The target is a reverse transcriptase-like protein, and the chain shown may be only one domain of it.

Target sequence: MIEVYIDGASKGNPGPSGAGVFIKGVQPPVQLSVPLGTMSNHEAEYRALLLALKYCIEHNYSTVSFRTDSQLVERALEKEYAKNKIFAPLLDEALQYIKNFDLFFIKWIPSSQNKVADELARKAILQN

The binder is a 64-residue minibinder, and this is the sequence it starts from.

Starting design: MIRVSARLGKVELVMYAETEEEAVEIVLRFKRFAEENGYRISVSLTDENGDRMIAVFKKKEESQ

Predicted structure:
Amino acid sequence: MIEVYIDGASKGNPGPSGAGVFIKGVQPPVQLSVPLGTMSNHEAEYRALLLALKYCIEHNYSTVSFRTDSQLVERALEKEYAKNKIFAPLLDEALQYIKNFDLFFIKWIPSSQNKVADELARKAILQN
Amino acid sequence: MIRVSARLGKVELVMYAETEEEAVEIVLRFKRFAEENGYRISVSLTDENGDRMIAVFKKKEESQ
Repeated sequence: MIEVYIDGASKGNPGPSGAGVFIKGVQPPVQLSVPLGTMSNHEAEYRALLLALKYCIEHNYSTVSFRTDSQLVERALEKEYAKNKIFAPLLDEALQYIKNFDLFFIKWIPSSQNKVADELARKAILQN
Repeated sequence: MIRVSARLGKVELVMYAETEEEAVEIVLRFKRFAEENGYRISVSLTDENGDRMIAVFKKKEESQ
């Protein structure tokens, strides 16, 4: 199963932000480092999710296991609901993308287990 | 052993798989069953270390 590690990082809240995506189970492994402009920590996490979903769809990765250190993102996906007006449209977009997958799994992981995606996200901050 | 848990209302169905490939096949069967019958179902996997991951199914609009 393809493992997709995502992280959103901000320097300030809000502040310059970046998305990191690390994909294992493909050769070569995929590393994405994408500047996001200015946004909050939580919005950056959602934007990293959306970037990774789009990448997987584009490359026909249809059975995937996503890993995030954001409890906000993991819980929103599990419940298919976000109360916050800023995050609800981002979640809705993510859920629309998810219908294109044969199987989509989400797993919460501690930040210590997400270091590659974190490094990619922090690198992307510098590219703003 | 990978524990596959499917919840349909108050009922929980549990199956065990020896491999990730078997677990994925079990989850696909639950997905198809829910879609064919219009059921709302929640599915999760728990590995030998207790690490849990959650299957996200598209709500109500899904068709195959």

Every structure here is a computed model, and every verdict on binding is a prediction with no laboratory affinity measurement behind it.

The site combines a greasy surface with scattered charges. The target's L77, L95, I98, L103, F104 and F105 supply the grease, E74, E78 and E80 are acidic, and K99 and K107 are basic. In the starting model, V24, V27 and L28 on the binder's helix 1 cover the target's L103. The binder's strand 4 runs beside the target's F104–K107 strand, with I54 and V56 forming backbone hydrogen bonds to I106 and F104.

Each candidate below changes the working design, meaning the best one so far. Try to guess each answer before reading it.

Q: The first candidate carries M53W + V56Y, one mutation in strand 4 and one in the loop after it. How does it fare?

A: Predicted binding is strongly reduced, so the working design stays as it is. M53 had rested on the target's M1, F105 and K107, and V56 on L77, I98 and F104. The model finds no reliable pose for the pair, so the new contacts can't be read. Both side chains grow, and crowding is a plausible cause, but the two effects can't be separated.

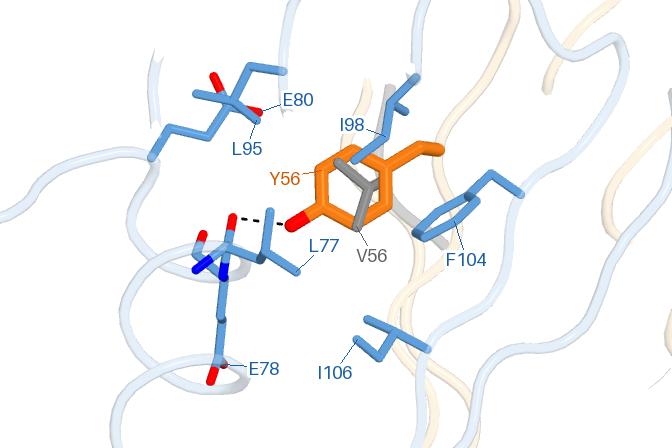
Close-up of V56Y near the target's L77, I98 and F104, with the old side chain gray, the new one orange and the target's residues blue. Here and below, any dashes link polar atoms that lie close in one sampled model; the text goes by what most predictions agree on, which may be fewer bonds.

Q: What if the loop position changes alone, as V56F?

A: This mutation is computed to be highly unfavorable, and it is dropped. F56 keeps every contact V56 had, including the backbone pairing with the target's F104, and adds E80. Elsewhere, V24 loses the target's L103 and E20 comes near the like-charged E3. The local contacts don't explain the drop; the larger ring may disturb the fit around it.

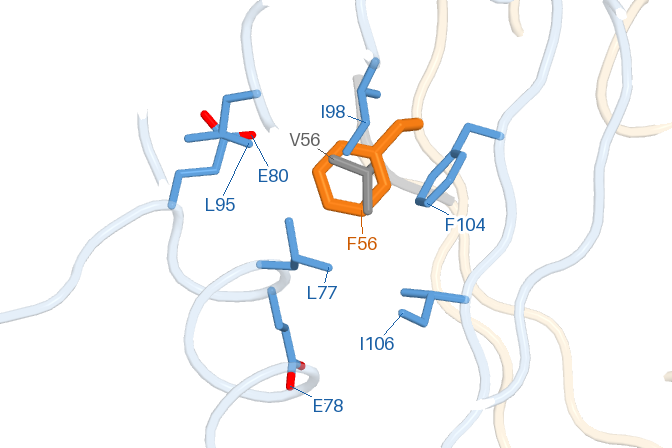
Close-up of V56F with the target's L77, E80, I98 and F104.

Q: In strand 4, I54T swaps a greasy side chain for a smaller polar one. What happens?

A: Predicted binding is essentially unchanged, and the mutation is not carried forward. I54 lay against the target's E78, and T54 does too, adding a hydrogen bond to it. The backbone pairing with I106 survives. A polar side chain seems at least as much at home beside an acidic residue as a greasy one.

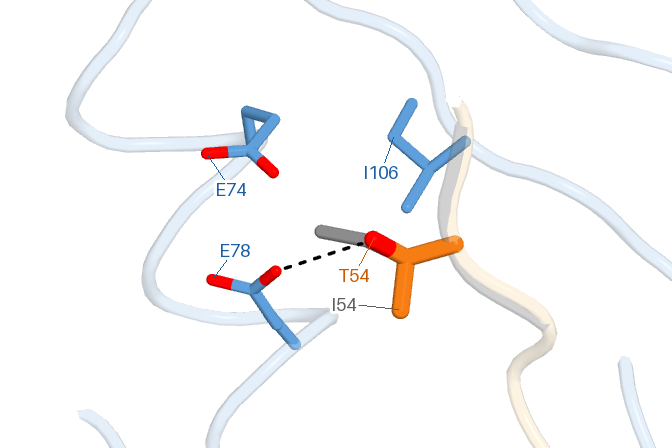
Close-up of I54T with the target's E74, E78 and I106.

Q: The next candidate joins V27G, in helix 1, with K58E, in the loop after strand 4. Better or poorer?

A: It is a far poorer predicted binder, and the working design holds. V27 had covered the target's L103 and F105, while K58 lay along K99. No trustworthy pose emerges for the pair. Glycine gives up V27's greasy side chain, a likely cost, but K58E may share the blame.

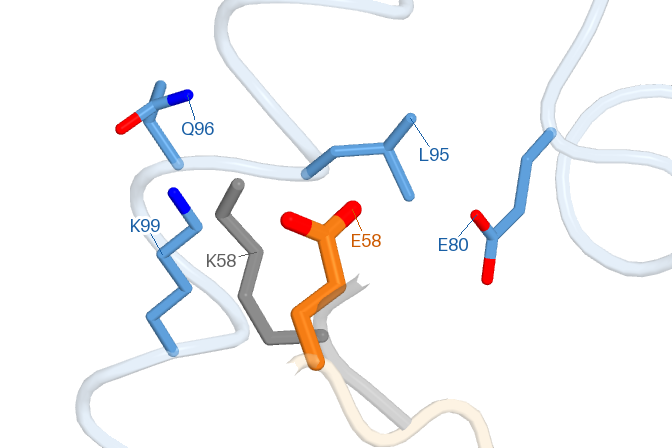
Close-up of K58E with the target's E80, L95 and K99.

Q: D51Y puts an aromatic ring in place of an acid in strand 4. How does it do?

A: It is predicted to be strongly deleterious and is set aside. D51 had formed a salt bridge with the target's K107. The variant has no dependable pose, so what Y51 touches is unknown. Losing a negative charge opposite a lysine is a reasonable suspect.

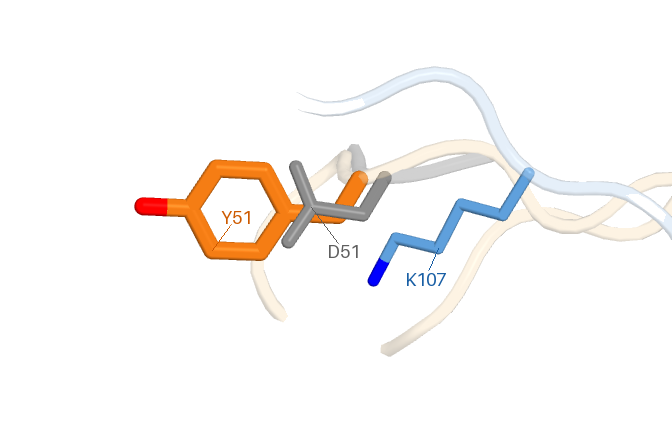
Close-up of D51Y, laid onto the earlier design's pose, beside the target's K107.

Q: I54T returns with a neighbor, as I54T + A55G. What does the pair do?

A: Predicted binding is improved, and both mutations enter the working design. T54 still lies against the target's E78 and pairs with I106 through its backbone. A55 had rested on F105; G55 only grazes F104 and F105. V24 gains M1 as M53 loses it. Since I54T alone was neutral, the glycine probably matters here, perhaps by letting the strand sit closer.

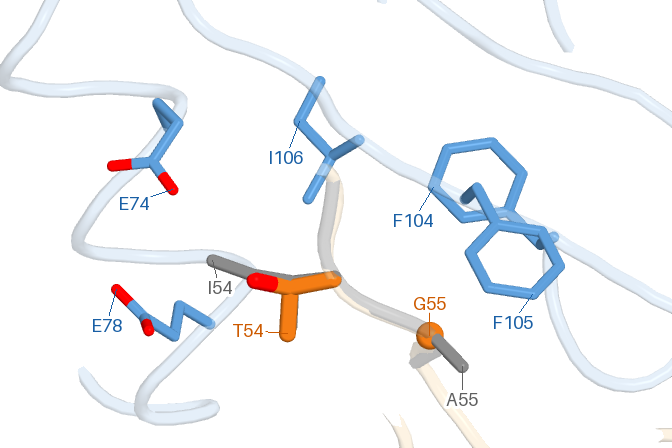
Close-up of I54T + A55G with the target's E78, F104, F105 and I106.

Q: M53Q trades a greasy side chain for a neutral polar one of similar length. Is that a gain?

A: Yes, it is a better predicted binder, and Q53 joins the working design. M53 had lain on the target's F105 and K107. Q53 keeps both and adds a hydrogen bond to S65, while V43 now reaches F105. The likely benefit is a polar partner for the serine without loss of the existing packing.

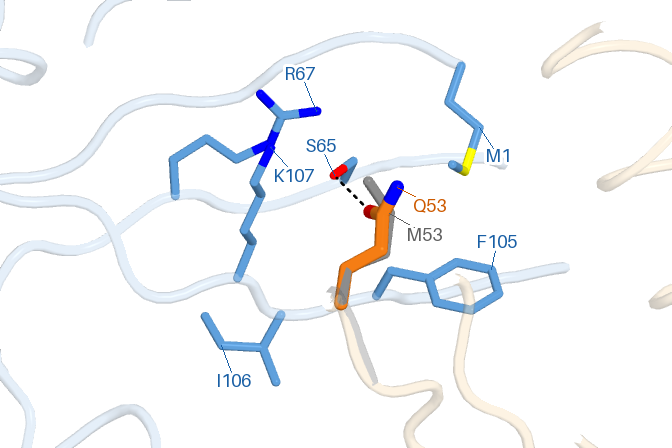
Close-up of M53Q with the target's S65, F105 and K107.

Q: D47Y + T54I alters strand 3 and restores the original isoleucine in strand 4. What follows?

A: Predicted binding is reduced, and neither mutation is kept. D47 had only brushed the target's K107, and Y47 finds no steady contact. I54 keeps T54's place against E78 and its pairing with I106. V43 loses F105 and V56 loses E80, although D51 gains a salt bridge with K107. Which mutation does the harm is unclear.

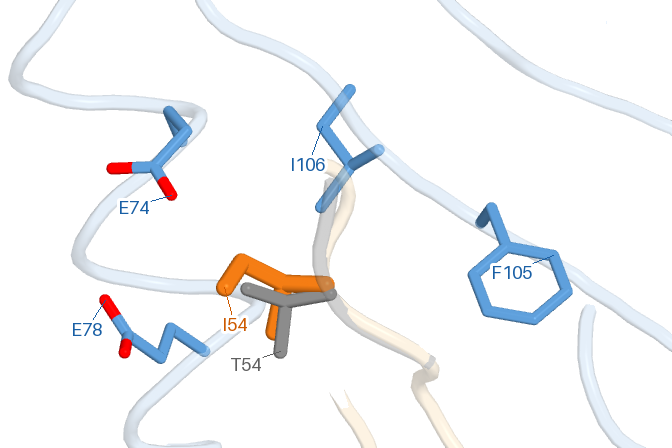
Close-up of T54I with the target's E78, F105 and I106.

Q: Q53E keeps the side chain's length but gives it a negative charge. Does the design tolerate it?

A: No, it is computed to be highly unfavorable, and Q53 stays. Q53 had bonded to the target's S65 and rested on F105 and K107. With E53 the model gives no pose worth reading. A nearby lysine might seem to welcome an acid, so simple charge matching does not account for this result.

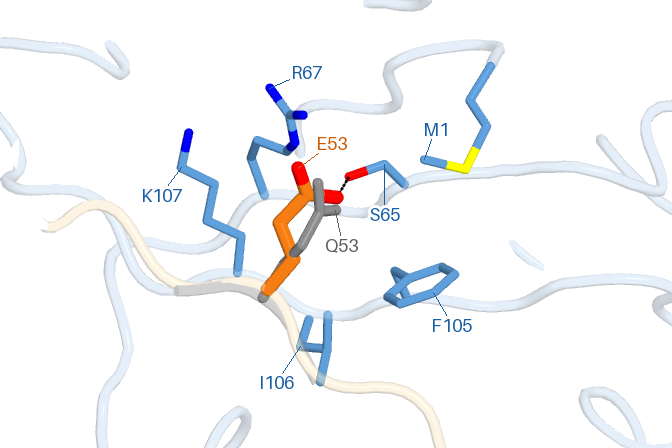
Close-up of Q53E with the target's S65, F105 and K107.

Q: G55A puts back a single methyl group in strand 4. Does so little matter?

A: It does: this is a poorer predicted binder, and the glycine remains. A55 actually touches the target's F105 more firmly than G55 did, and R40 and D51 pick up salt bridges with E80 and K107. Yet V24 and V27 lose L103, and E20 loses its hydrogen bond to M1's backbone. Even a methyl may be enough to shift the helix off its patch.

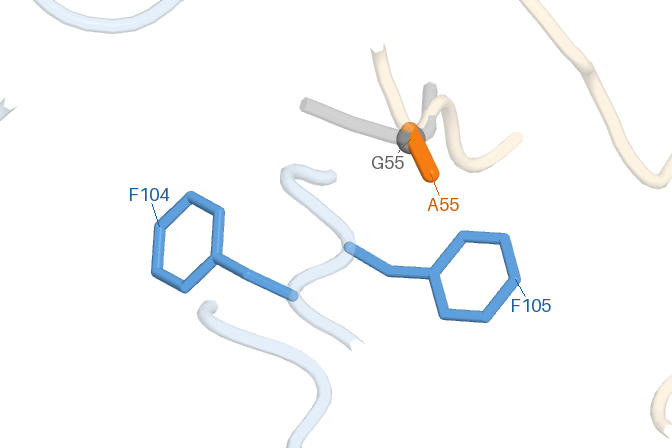
Close-up of G55A with the target's F104 and F105.

Q: D47M + G55F places larger greasy side chains on strands 3 and 4. How does this rank?

A: Predicted binding is strongly reduced, and the working design is unchanged. D47 and G55 had each made only light contact, with the target's K107 and with F104 and F105. No reliable pose is found. Bulk at position 55 is the likelier problem, given the cost of alanine there, but D47M was not tested alone.

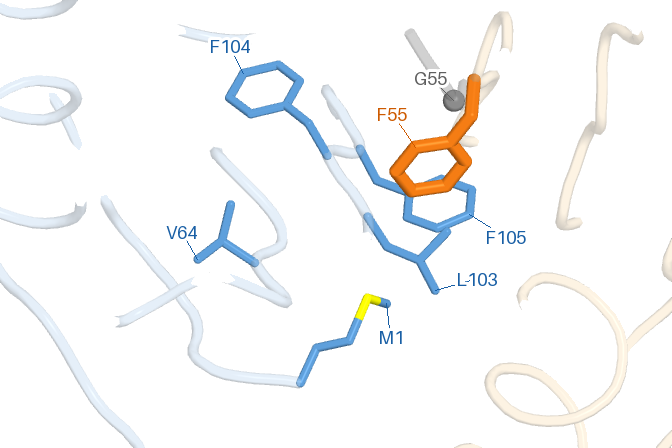
Close-up of G55F, laid onto the earlier design's pose, near the target's L103, F104 and F105.

Q: Q53N keeps the same amide group on a shorter side chain. Is that close enough?

A: Apparently not, as the mutation is predicted to be strongly deleterious and is rejected. Q53 had reached the target's S65, F105 and K107. The model has no confident placement for N53. The shorter side chain may fail to span the same contacts.

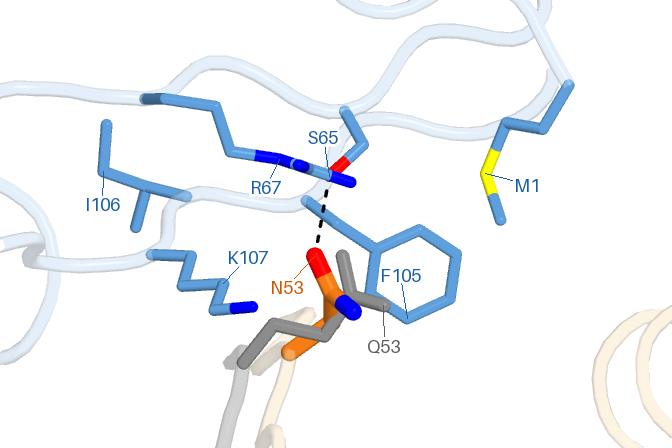
Close-up of Q53N with the target's S65, F105 and K107.

Q: V43W + T54Y adds two large aromatics, on strands 3 and 4. Do they help?

A: They make a far poorer predicted binder, and both are discarded. W43 keeps the target's F105 and adds L103, while Y54 keeps E78 and the pairing with I106. R52, however, loses its salt bridge with E78. That loss may contribute, but the contacts alone hardly explain so large a drop, and the pair can't be untangled.

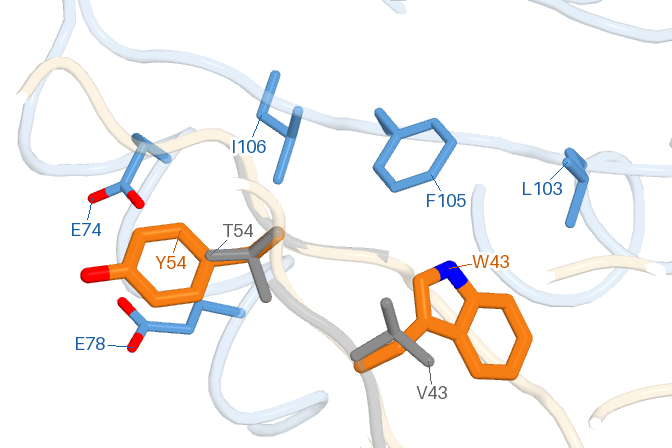
Close-up of T54Y and V43W with the target's E78, L103, F105 and I106.

Q: V56E brings a charge to the loop after strand 4. What is the verdict?

A: It is computed to be highly unfavorable, so V56 stays. The valine had nestled against the target's L77, E80, I98 and F104. E56 yields no readable pose. A negative charge is likely to be unwelcome among greasy residues with an acid close by.

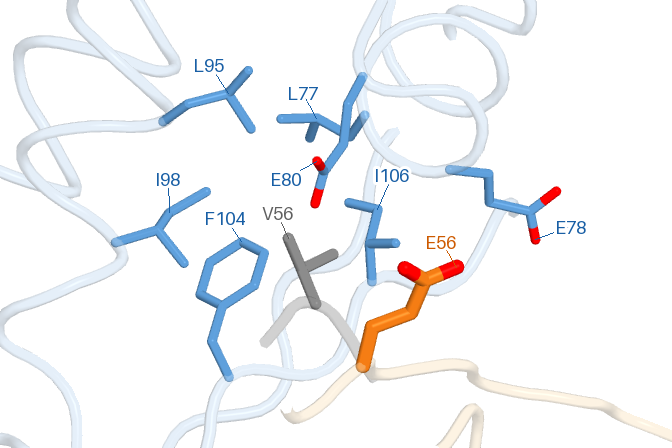
Close-up of V56E with the target's L77, E80, I98 and F104.

Q: R52E reverses a charge in strand 4. What does that do?

A: Predicted binding is reduced, and R52 is retained. The arginine had held a salt bridge with the target's E78; E52 loses it and merely grazes K107. V43 also lets go of F105, and V56 of E80. Replacing an attraction to E78 with a like charge probably explains much of the loss.

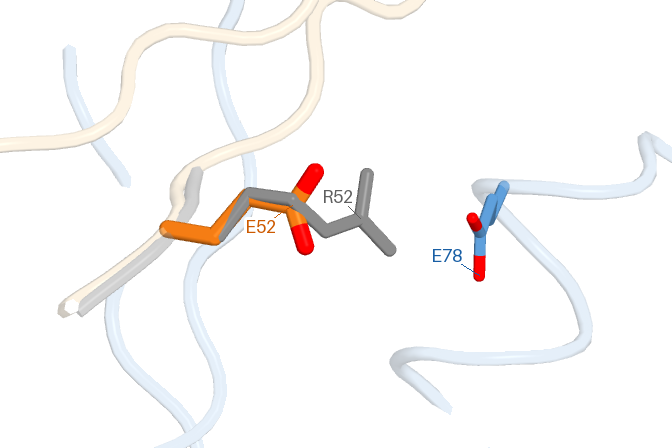
Close-up of R52E with the target's E78.

Q: E20Y + L45S changes helix 1 and strand 3 together. How does it turn out?

A: It is predicted to be strongly deleterious, and neither mutation is adopted. E20 had bonded to the backbone of the target's M1, and L45 had covered F105. The pair has no dependable pose. Serine offers F105 much less grease than leucine, though the role of E20Y stays open.

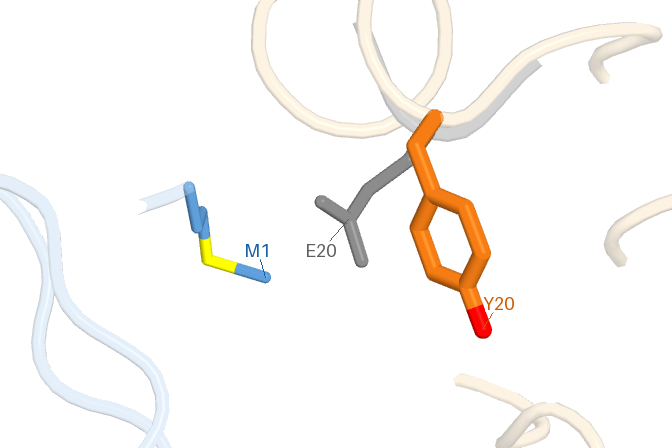
Close-up of E20Y, laid onto the earlier design's pose, beside the target's M1.

Q: K58H replaces a lysine in the loop after strand 4 with a smaller ring. Any change?

A: Predicted binding is about the same, and K58 is kept. The lysine had a salt bridge with the target's E80 and lay along K99. H58 swaps the salt bridge for a hydrogen bond to E80, keeps K99 and adds L95. The gain and the loss seem to balance.

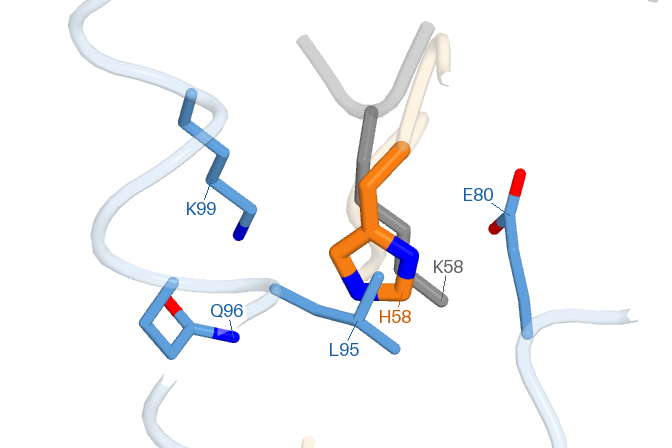
Close-up of K58H with the target's E80, L95 and K99.

Q: K58R keeps the positive charge at that position. Is it any different?

A: It is predicted to be neutral and is not carried forward. R58 retains the salt bridge with the target's E80 and the contact with K99, and adds L95. It also brings its charge close to K99's, a repulsion that may offset the extra packing.

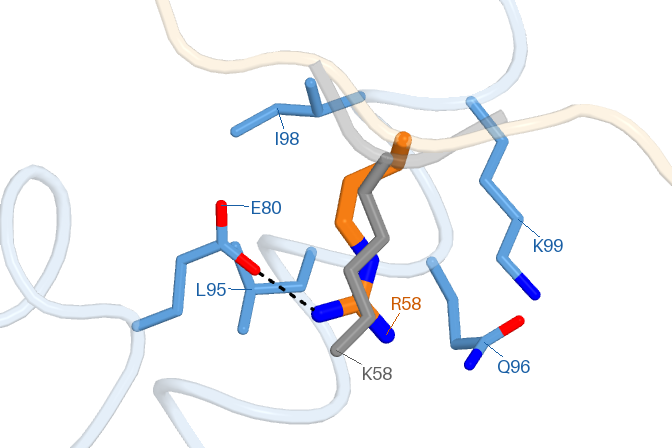
Close-up of K58R with the target's E80, L95 and K99.

Q: K58P removes the charge altogether. What then?

A: This is a better predicted binder, and P58 enters the working design. The salt bridge with the target's E80 is gone, but P58 lies against L95, I98 and K99, and K59's backbone gains a hydrogen bond to K99. A compact greasy side chain probably suits L95 and I98 better than a charged one.

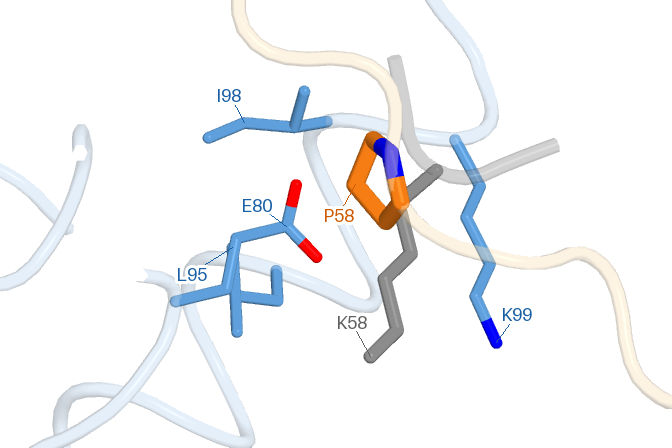
Close-up of K58P with the target's E80, L95, I98 and K99.

Q: Which design finishes best?

A: The best is the start plus M53Q + I54T + A55G + K58P. It is predicted to bind far better than the starting design, and its interface is modelled with confidence.

Final design: MIRVSARLGKVELVMYAETEEEAVEIVLRFKRFAEENGYRISVSLTDENGDRQTGVFPKKEESQ

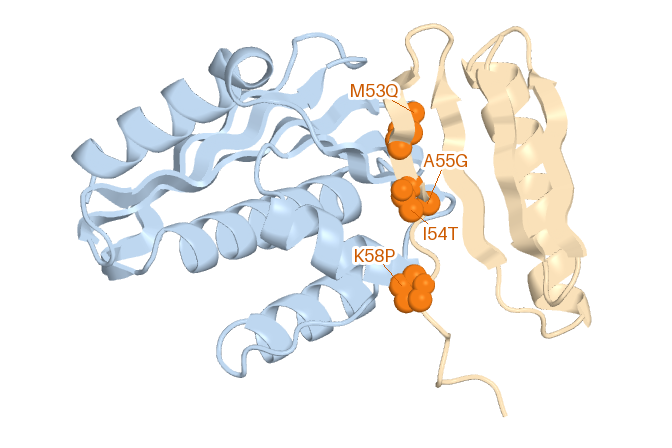
The whole final complex, with the target pale blue, the binder pale orange and the side chains that differ from the start shown as orange spheres.

Q: What, then, does this target want from a binder?

A: The predictions favor a greasy helix face, with V24, V27 and L28 over the target's L103, and L45 over F105. In strand 4 they favor glutamine at 53, where glutamate and asparagine both fail, and glycine at 55, where even alanine costs something. Position 54 is more forgiving: threonine and isoleucine came out level in the starting design. Valine suits 56, since phenylalanine and glutamate each fail there alone. At 58, proline outranks lysine, histidine and arginine. Charges are best matched to their surroundings, with R52 facing the target's E78 and D51 near K107. What to avoid is bulk at 55 and 56, and an acid at 52, 53 or 56. Doubt remains over V27G, L45S, V43W and the changes at D47, which were only tried alongside other mutations.